The target is a RES family NAD+ phosphorylase from Pseudomonadota.

Target sequence: MVRRNFLQIQGVFYRSVLATNAGAVLDPPGPQSAGRYHRHGQPALYMSPLPEWSISAVSGYMREDGLARVLIPISVTDAWVLDQRNEELSLRMGINPQTSNGSWREAIRSGLVPGSWVNADRARASGADGMIDCSRNIPNGWHLCLFRWNEPETPQVKVCGDPINVSLS

Starting nanobody, numbered sequentially along the chain: QVQLVESGGGLVQAGGTLKLSCAASGSISIILEMAWYRQAPGKQRELVASITVAGIIKYADSVKGRFTISKDNAENTLYLRMNSLKPEDTAVYYCKALIVRGLTLGGYWGQGTQVTVSS

In silico complex, binder last:
Amino acid sequence: MVRRNFLQIQGVFYRSVLATNAGAVLDPPGPQSAGRYHRHGQPALYMSPLPEWSISAVSGYMREDGLARVLIPISVTDAWVLDQRNEELSLRMGINPQTSNGSWREAIRSGLVPGSWVNADRARASGADGMIDCSRNIPNGWHLCLFRWNEPETPQVKVCGDPINVSLS
Amino acid sequence: QVQLVESGGGLVQAGGTLKLSCAASGSISIILEMAWYRQAPGKQRELVASITVAGIIKYADSVKGRFTISKDNAENTLYLRMNSLKPEDTAVYYCKALIVRGLTLGGYWGQGTQVTVSS
Repeated sequence: MVRRNFLQIQGVFYRSVLATNAGAVLDPPGPQSAGRYHRHGQPALYMSPLPEWSISAVSGYMREDGLARVLIPISVTDAWVLDQRNEELSLRMGINPQTSNGSWREAIRSGLVPGSWVNADRARASGADGMIDCSRNIPNGWHLCLFRWNEPETPQVKVCGDPINVSLS
Repeated sequence: QVQLVESGGGLVQAGGTLKLSCAASGSISIILEMAWYRQAPGKQRELVASITVAGIIKYADSVKGRFTISKDNAENTLYLRMNSLKPEDTAVYYCKALIVRGLTLGGYWGQGTQVTVSS
């Protein structure tokens, strides 16, 4: 396994979810779920390095459904990820970070494949444990998306604190 | 606490121009979106224009081509440049911001500034 093209990630991260989903916070998405970096049936785990960045990431969903969230701290150990903040390295690996920023929902609605899916497919095929997502809401902000975890030779992730209420006002 | 303070309203003749300002102050971490709303006498408050942190802009159909929303991130100030004003634009104009502060996602409103367009 060649890891010189990947960034090693470890530390405490945060994921904001509906309270009813808190017990399944580390589960892969359901088979009908899609997101920015996963097609239907693909595993993905999205998290942020800061609580406020996590809330920013789900703010659109909170506005759409009007439902509060809980913030869950997650310990991540030994993840080797493709860092889309490094444009030169990404392009050498066939990944164009700029195409990850488009609306994946609008692309699907228009019968198109999201650029972020193409990039994630390439990162998965390269053997990366995940990708760094450049934030669209926070200058120089970023998020972590893992493609695999808690299996042999994959990153170890675990809940490392109690759920914390995220208020709407 | 977050405060939003509007200014720049006033009386103007039809066809004229005004520029509204909204200064945001207080403990501000992330401003996700700012918007101008207006409320004419006897009517419900309506969206005029909005701008997201990513720079996505929306306008009400009634103001497209005449109004321009912008922001100054260094000063946390939202602007609305209103050209070709009509009597129908007469309203109290309100600033709204969607803000993440700590573990709270909330909407904040200003007190409003009166715009009156005479025929």

All structures and binding effects described here are computed predictions and would need to be checked by experiment.

The first variant combines Ala54→Gly in the nanobody's CDR2 with Leu103→Tyr and Leu105→Gly in CDR3. Ala54 grazes the target's Arg136, and Leu103 makes a backbone hydrogen bond to its Ser167. Leu105 rests against target Ser59, Met62 and Leu168 while its backbone bonds to Ser167 and Ser169. The modelled interaction gets much weaker, and no reliable binding arrangement emerges. Stripping away the well-engaged Leu105 side chain is a plausible cause, though the three effects cannot be separated.

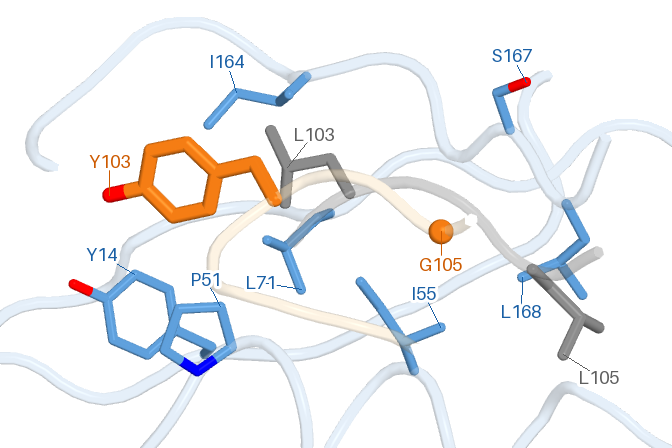
Leu103→Tyr and Leu105→Gly near target Ile55, Leu71, Ile164 and Leu168, with old side chains in gray, new ones in orange and target residues in blue. Only one of the repeated predictions is pictured each time, with dashes for its possible hydrogen bonds; the description keeps to bonds found in a majority of the models.

Again from the starting design, Val100→His and Gly102→Tyr alter CDR3. Val100 sits against the target's helical Glu52 and Ile55, which Gly102 only brushes. The result is a far weaker modelled interaction with an uncertain placement. Two added rings may crowd the helix, or the loop may need glycine's flexibility.

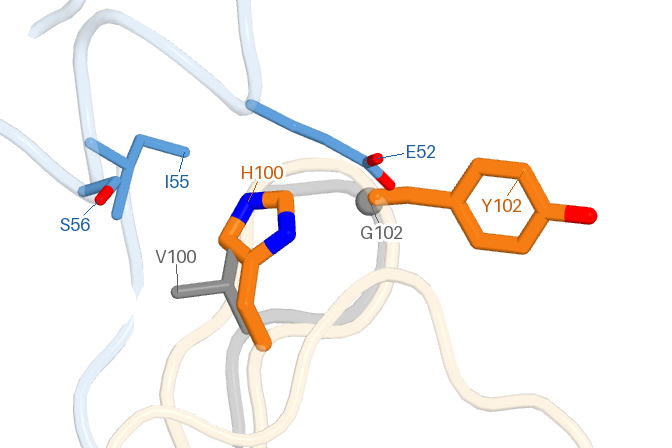
Val100→His and Gly102→Tyr, overlaid on the earlier pose beside target Glu52, Ile55 and Ser56.

Ile30→Glu, Val53→Lys and Gly106→Ala change one residue in each CDR. On the target, Ile30 contacts Glu52 and Ile138, Val53 meets Asn137, and Gly106 skims Ser169. The modelled interaction weakens sharply, leaving no dependable pose. Two hydrophobic contacts are exchanged for charges, and Glu30 may be repelled by target Glu52.

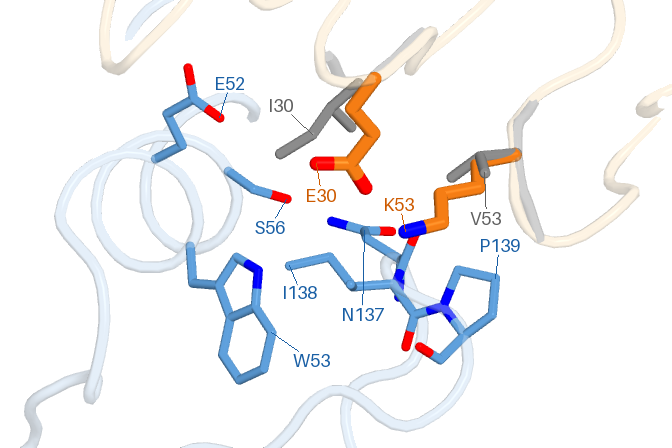
Ile30→Glu and Val53→Lys, overlaid on the earlier pose near target Glu52, Asn137 and Ile138.

Ser29→Tyr in CDR1 comes with Leu98→Phe and Gly106→Thr in CDR3. Ser29 lies against target Glu52, Leu98 against Arg63, and Gly106 just within reach of Ser169. Here the modelled interaction is much weaker, and the nanobody cannot be placed with confidence. All three substitutions add bulk, but which is responsible remains unclear.

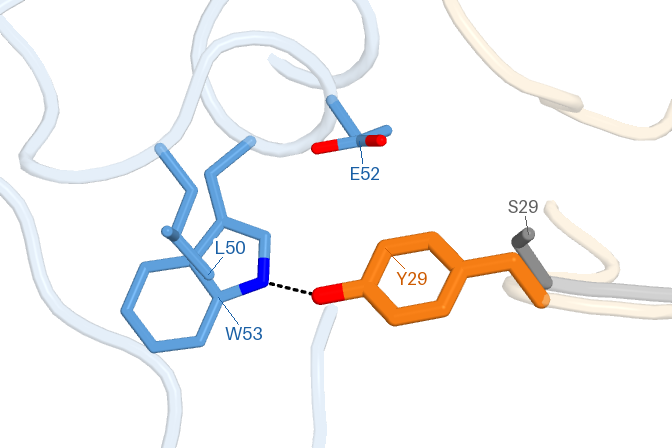
Ser29→Tyr beside target Leu50, Glu52 and Trp53.

Val100→Ile and Leu103→Phe enlarge two CDR3 residues of the starting design, the valine touching target Glu52 and Ile55 and the leucine bonded through its backbone to Ser167. The modelled interaction gets stronger, and this becomes the best design so far. Ile100 keeps both contacts and adds target Ser56. Phe103 retains the hydrogen bond and lays its ring against the target's strand residues Leu71 and Ile164. The pair probably buries more hydrophobic surface, although neither can be credited alone.

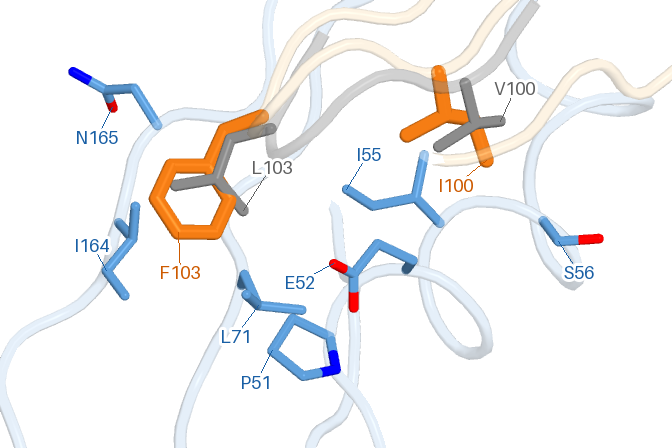
Val100→Ile and Leu103→Phe among target Glu52, Ile55, Ser56, Leu71 and Ile164.

On this new background come Leu32→Met in CDR1 and Leu105→Ile. Leu32 lightly touches target Ser56 and Ser59, while Leu105 nestles among Ser59, Met62 and Leu168 and makes its backbone bonds. A large weakening of the modelled interaction follows, with no trustworthy pose. Isoleucine branches closer to the backbone than leucine and may fit this site poorly, though Met32 could also contribute.

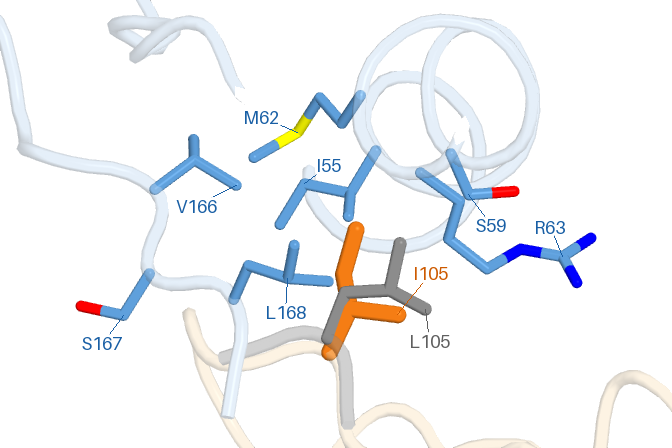
Leu105→Ile near target Ser59, Met62, Ser167 and Leu168.

Phe103→Pro replaces the ring that covers target Leu71 and Ile164, at a position whose backbone bonds to Ser167. The modelled interaction becomes far weaker and its geometry uncertain. Proline lacks both the ring's reach and a backbone NH, so it probably compromises the hydrophobic contact and the pairing with the target's strand together.

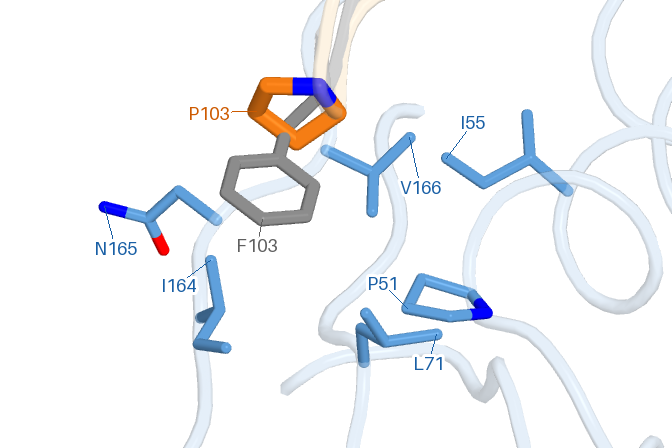
Phe103→Pro, overlaid on the earlier pose near target Leu71, Ile164 and Val166.

Another variant joins Ile30→Trp, Glu33→Gly and Phe103→Ala. Ile30 touches target Glu52 and Ile138, CDR1's Glu33 forms a salt bridge with target Arg63, and Phe103 covers Leu71 and Ile164. The modelled interaction is greatly weakened, with no convincing arrangement. Removing both an acidic group and a hydrophobic anchor could account for this, whatever the bulky tryptophan does.

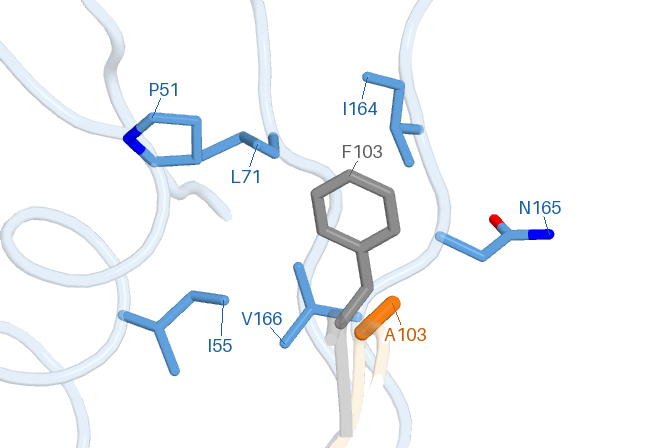
Phe103→Ala, overlaid on the earlier pose near target Ile55, Leu71 and Ile164.

Val53→Leu lengthens the CDR2 side chain that meets Asn137 in a target loop. This strengthens the modelled interaction, and Leu53 joins Ile100 and Phe103 in the best design so far. The leucine contacts target Ile138 and Pro139 instead. Its extra reach appears to trade a polar neighbour for two nonpolar ones, which suit a hydrocarbon side chain better.

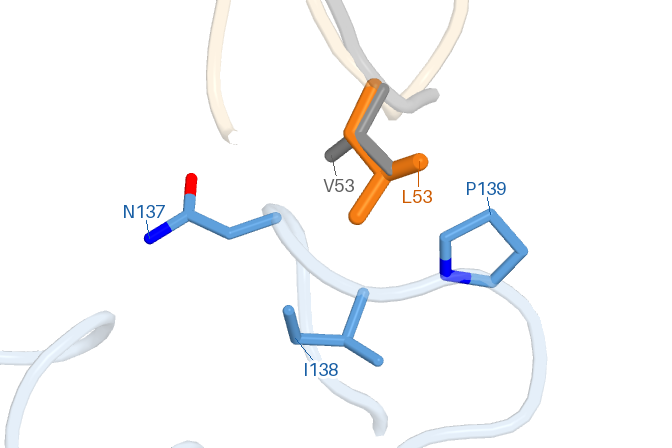
Val53→Leu beside target Asn137, Ile138 and Pro139.

Leu98→Phe, Arg101→Ser and Gly107→Asp all fall in CDR3. Leu98 leans on target Arg63, Arg101 has no lasting target contact, and Gly107 makes a backbone hydrogen bond to Ser169. The modelled interaction grows stronger, so all three are carried forward. Phe98 touches target Ser59 as well as Arg63, Asp107 exchanges the backbone bond for a salt bridge to Arg63, and Ser101 stays clear of the target. Elsewhere, the nanobody's Thr104 gains contact with Ser169 and its Leu32 eases off Ser56. An aromatic face and a second acid plausibly complement the arginine, though their shares are unknown. Phe98 is evidently acceptable here, despite its presence in an earlier, much weaker variant.

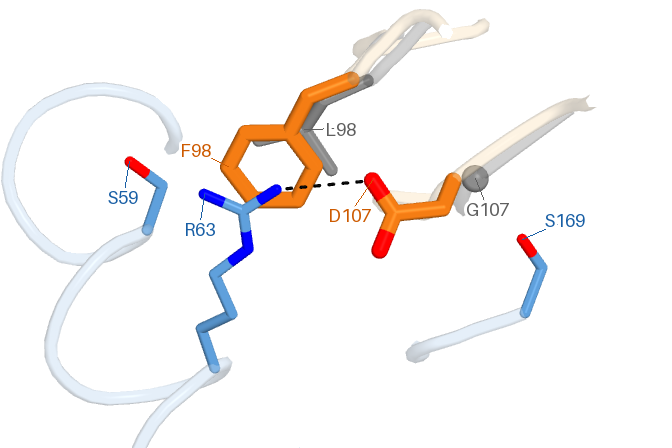
Leu98→Phe and Gly107→Asp near target Ser59, Arg63 and Ser169.

Glu33→Pro and Asp107→His replace the two residues that form salt bridges with target Arg63. The modelled interaction gets much weaker. Pro33 only grazes Arg63, His107 only grazes Ser169, and the nanobody's Phe98 and Ile100 lose contact with Ser59 and Glu52, respectively. Its Lys96 no longer sits near the like-charged Arg63, but that relief apparently cannot offset losing both bridges.

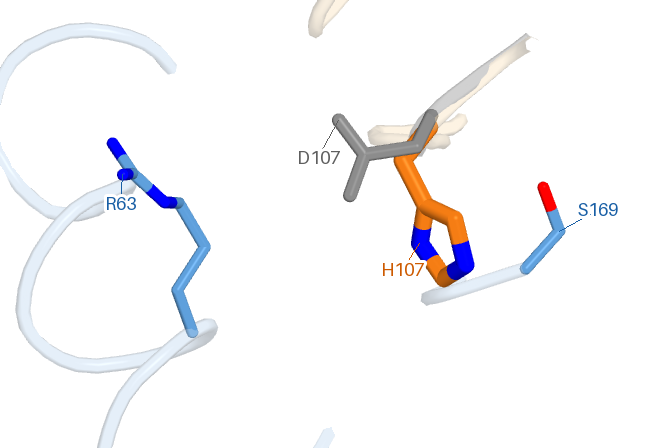
Asp107→His near target Arg63 and Ser169.

Gly106→Pro and Tyr108→Phe alter two CDR3 residues that each brush target Ser169. The outcome is a far weaker modelled interaction. Pro106 keeps its light contact, while Phe108 has none that persists. The nanobody's Leu53 slips from Ile138 and Pro139 back to Asn137, and its Phe98 shifts from Ser59 to Leu168. Such scattered changes suggest that the nanobody sits differently, perhaps because proline constrains the loop.

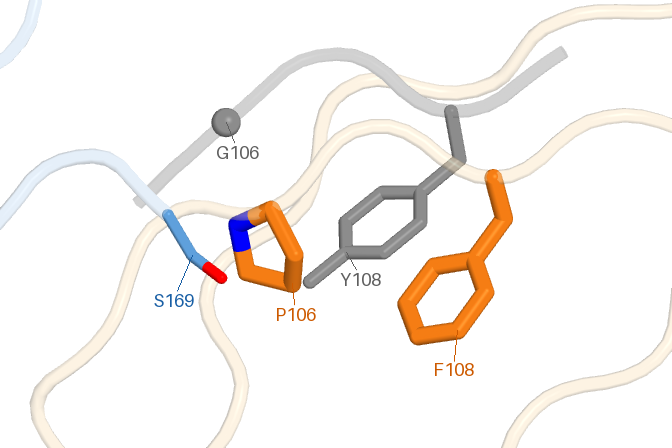
Gly106→Pro and Tyr108→Phe beside target Ser169.

Tyr108→Leu changes only the tyrosine at the edge of target Ser169. The modelled interaction weakens, and the substitution is dropped. Leu108 makes no consistent target contact, but losing so faint a touch does little to explain the result.

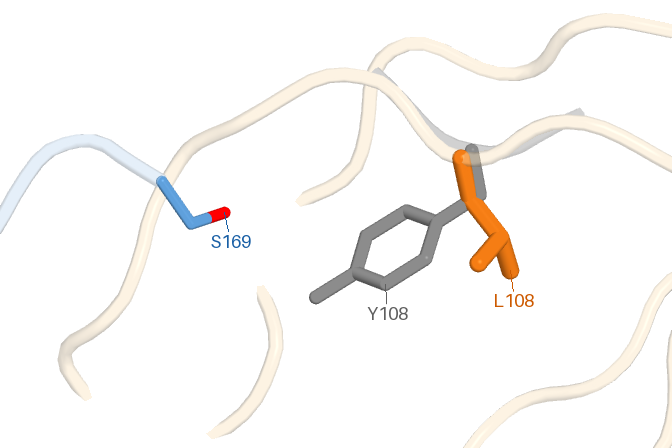
Tyr108→Leu beside target Ser169.

Ile30→Val shortens the CDR1 residue that, in the best design so far, rests on target Glu52. The modelled interaction is essentially unchanged, and Ile30 stays. Valine keeps the same contact, suggesting that the extra carbon contributes little.

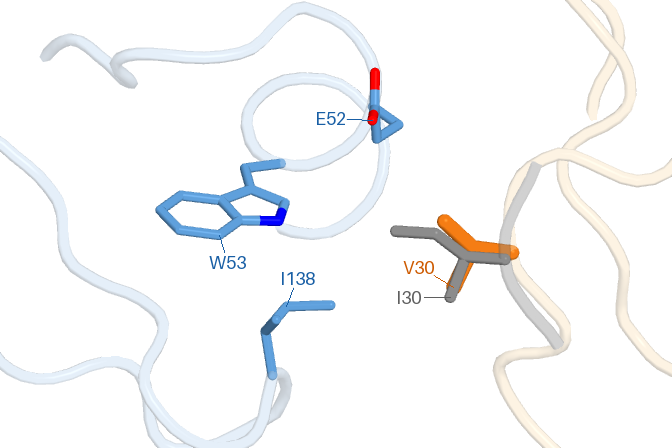
Ile30→Val near target Glu52, Trp53 and Ile138.

Phe98→Tyr adds a hydroxyl to the ring touching target Ser59 and Arg63, while Gly106→Arg puts a long, charged side chain at the position skimming Ser169. Together they make the modelled interaction much weaker. Arg106 presses against Ser169, but Tyr98 keeps only Arg63. The nanobody's Ile100 loses Glu52, and its Thr104 loses both a hydrogen bond to Ser167 and contact with Ser169. Either substitution may displace CDR3, so that one new contact comes at the expense of established ones.

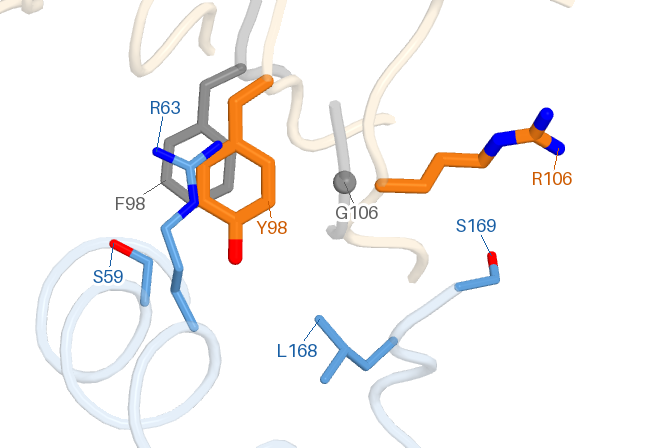
Phe98→Tyr and Gly106→Arg near target Ser59, Arg63, Leu168 and Ser169.

Ile100→Asn places an amide where isoleucine spans target Glu52, Ile55 and Ser56. The modelled interaction weakens greatly. Asn100 retains only Ile55, and although the nanobody's Phe103 and Leu105 now touch that residue too, Leu105 loses Leu168 and Ile30 loses Glu52. This stretch of helix seems to need a nonpolar partner, even though two of its residues are polar.

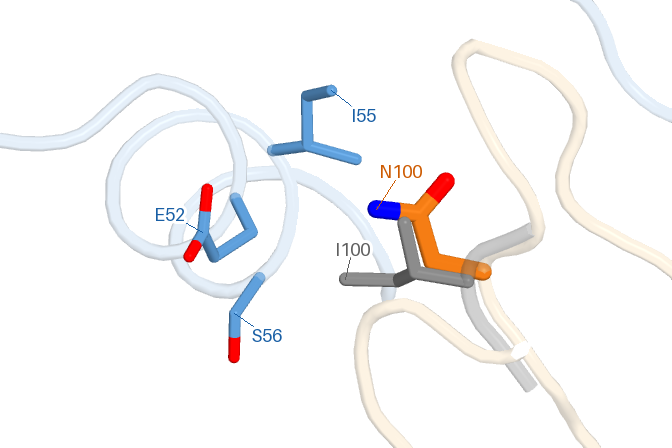
Ile100→Asn against target Glu52, Ile55 and Ser56.

Leu105→Gln replaces the side chain lodged among target Ser59, Met62 and Leu168. The modelled interaction is far weaker. Gln105 nevertheless keeps those neighbours and the backbone bonds to Ser167 and Ser169, while the nanobody's Glu33 loses its salt bridge and its Thr104 its hydrogen bond. Holding a polar amide against methionine and leucine is probably costly, since touching the same residues does not guarantee suitable chemistry.

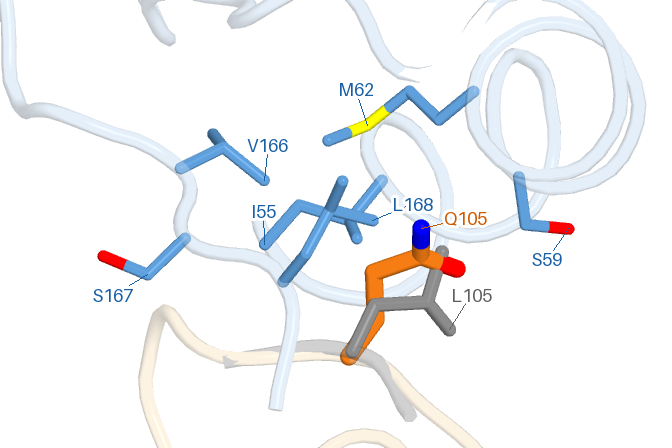
Leu105→Gln among target Ser59, Met62, Ser167 and Leu168.

Ile30→Met is paired with Thr104→Lys. Ile30 contacts target Glu52, and Thr104 hydrogen-bonds to Ser167 and touches Ser169. The modelled interaction holds about level, and neither substitution is kept. Met30 preserves its contact, whereas Lys104 only brushes the two serines. The threonine's hydrogen bond thus seems dispensable, unless methionine compensates for it.

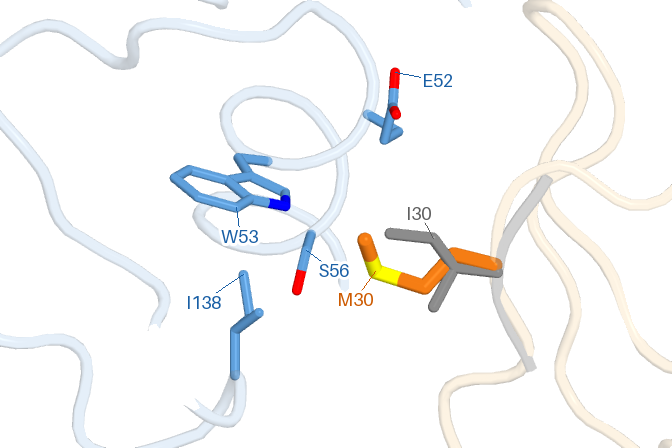
Ile30→Met near target Glu52, Trp53, Ser56 and Ile138.

The best design overall carries Val53→Leu, Leu98→Phe, Val100→Ile, Arg101→Ser, Leu103→Phe and Gly107→Asp. Its modelled interaction is much stronger than that of the starting design, and its interface is predicted with confidence.

Final sequence: QVQLVESGGGLVQAGGTLKLSCAASGSISIILEMAWYRQAPGKQRELVASITLAGIIKYADSVKGRFTISKDNAENTLYLRMNSLKPEDTAVYYCKAFIISGFTLGDYWGQGTQVTVSS

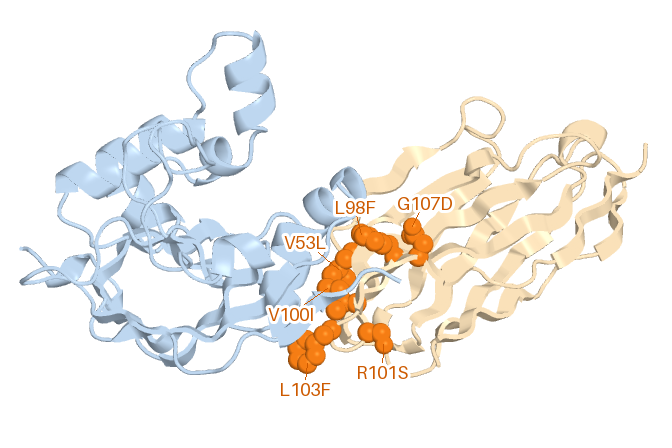
The whole final complex, with the target pale blue, the nanobody pale orange and the side chains that differ from the start as orange spheres.

For this target, the predictions favor a CDR3 that pairs its backbone with target Ser167 and Ser169 and supplies well-fitted hydrophobic side chains. These are Ile100 against the helix at Glu52, Ile55 and Ser56, Phe103 over Leu71 and Ile164, and Leu105 against Met62 and Leu168. In CDR2, they favor Leu53 reaching target Ile138 and Pro139. Around target Arg63, they favor the nanobody's acidic Glu33 and Asp107 together with its aromatic Phe98. Nanobody position 30 accepts several medium-sized nonpolar residues, and position 104 appears tolerant.

The predictions argue against polar amides at nanobody positions 100 and 105, proline at 103, leucine in place of Tyr108, and removing both acids near target Arg63. They also favor keeping the nanobody's Gly106, since every variant replacing it has a much weaker modelled interaction, although each carries other substitutions too.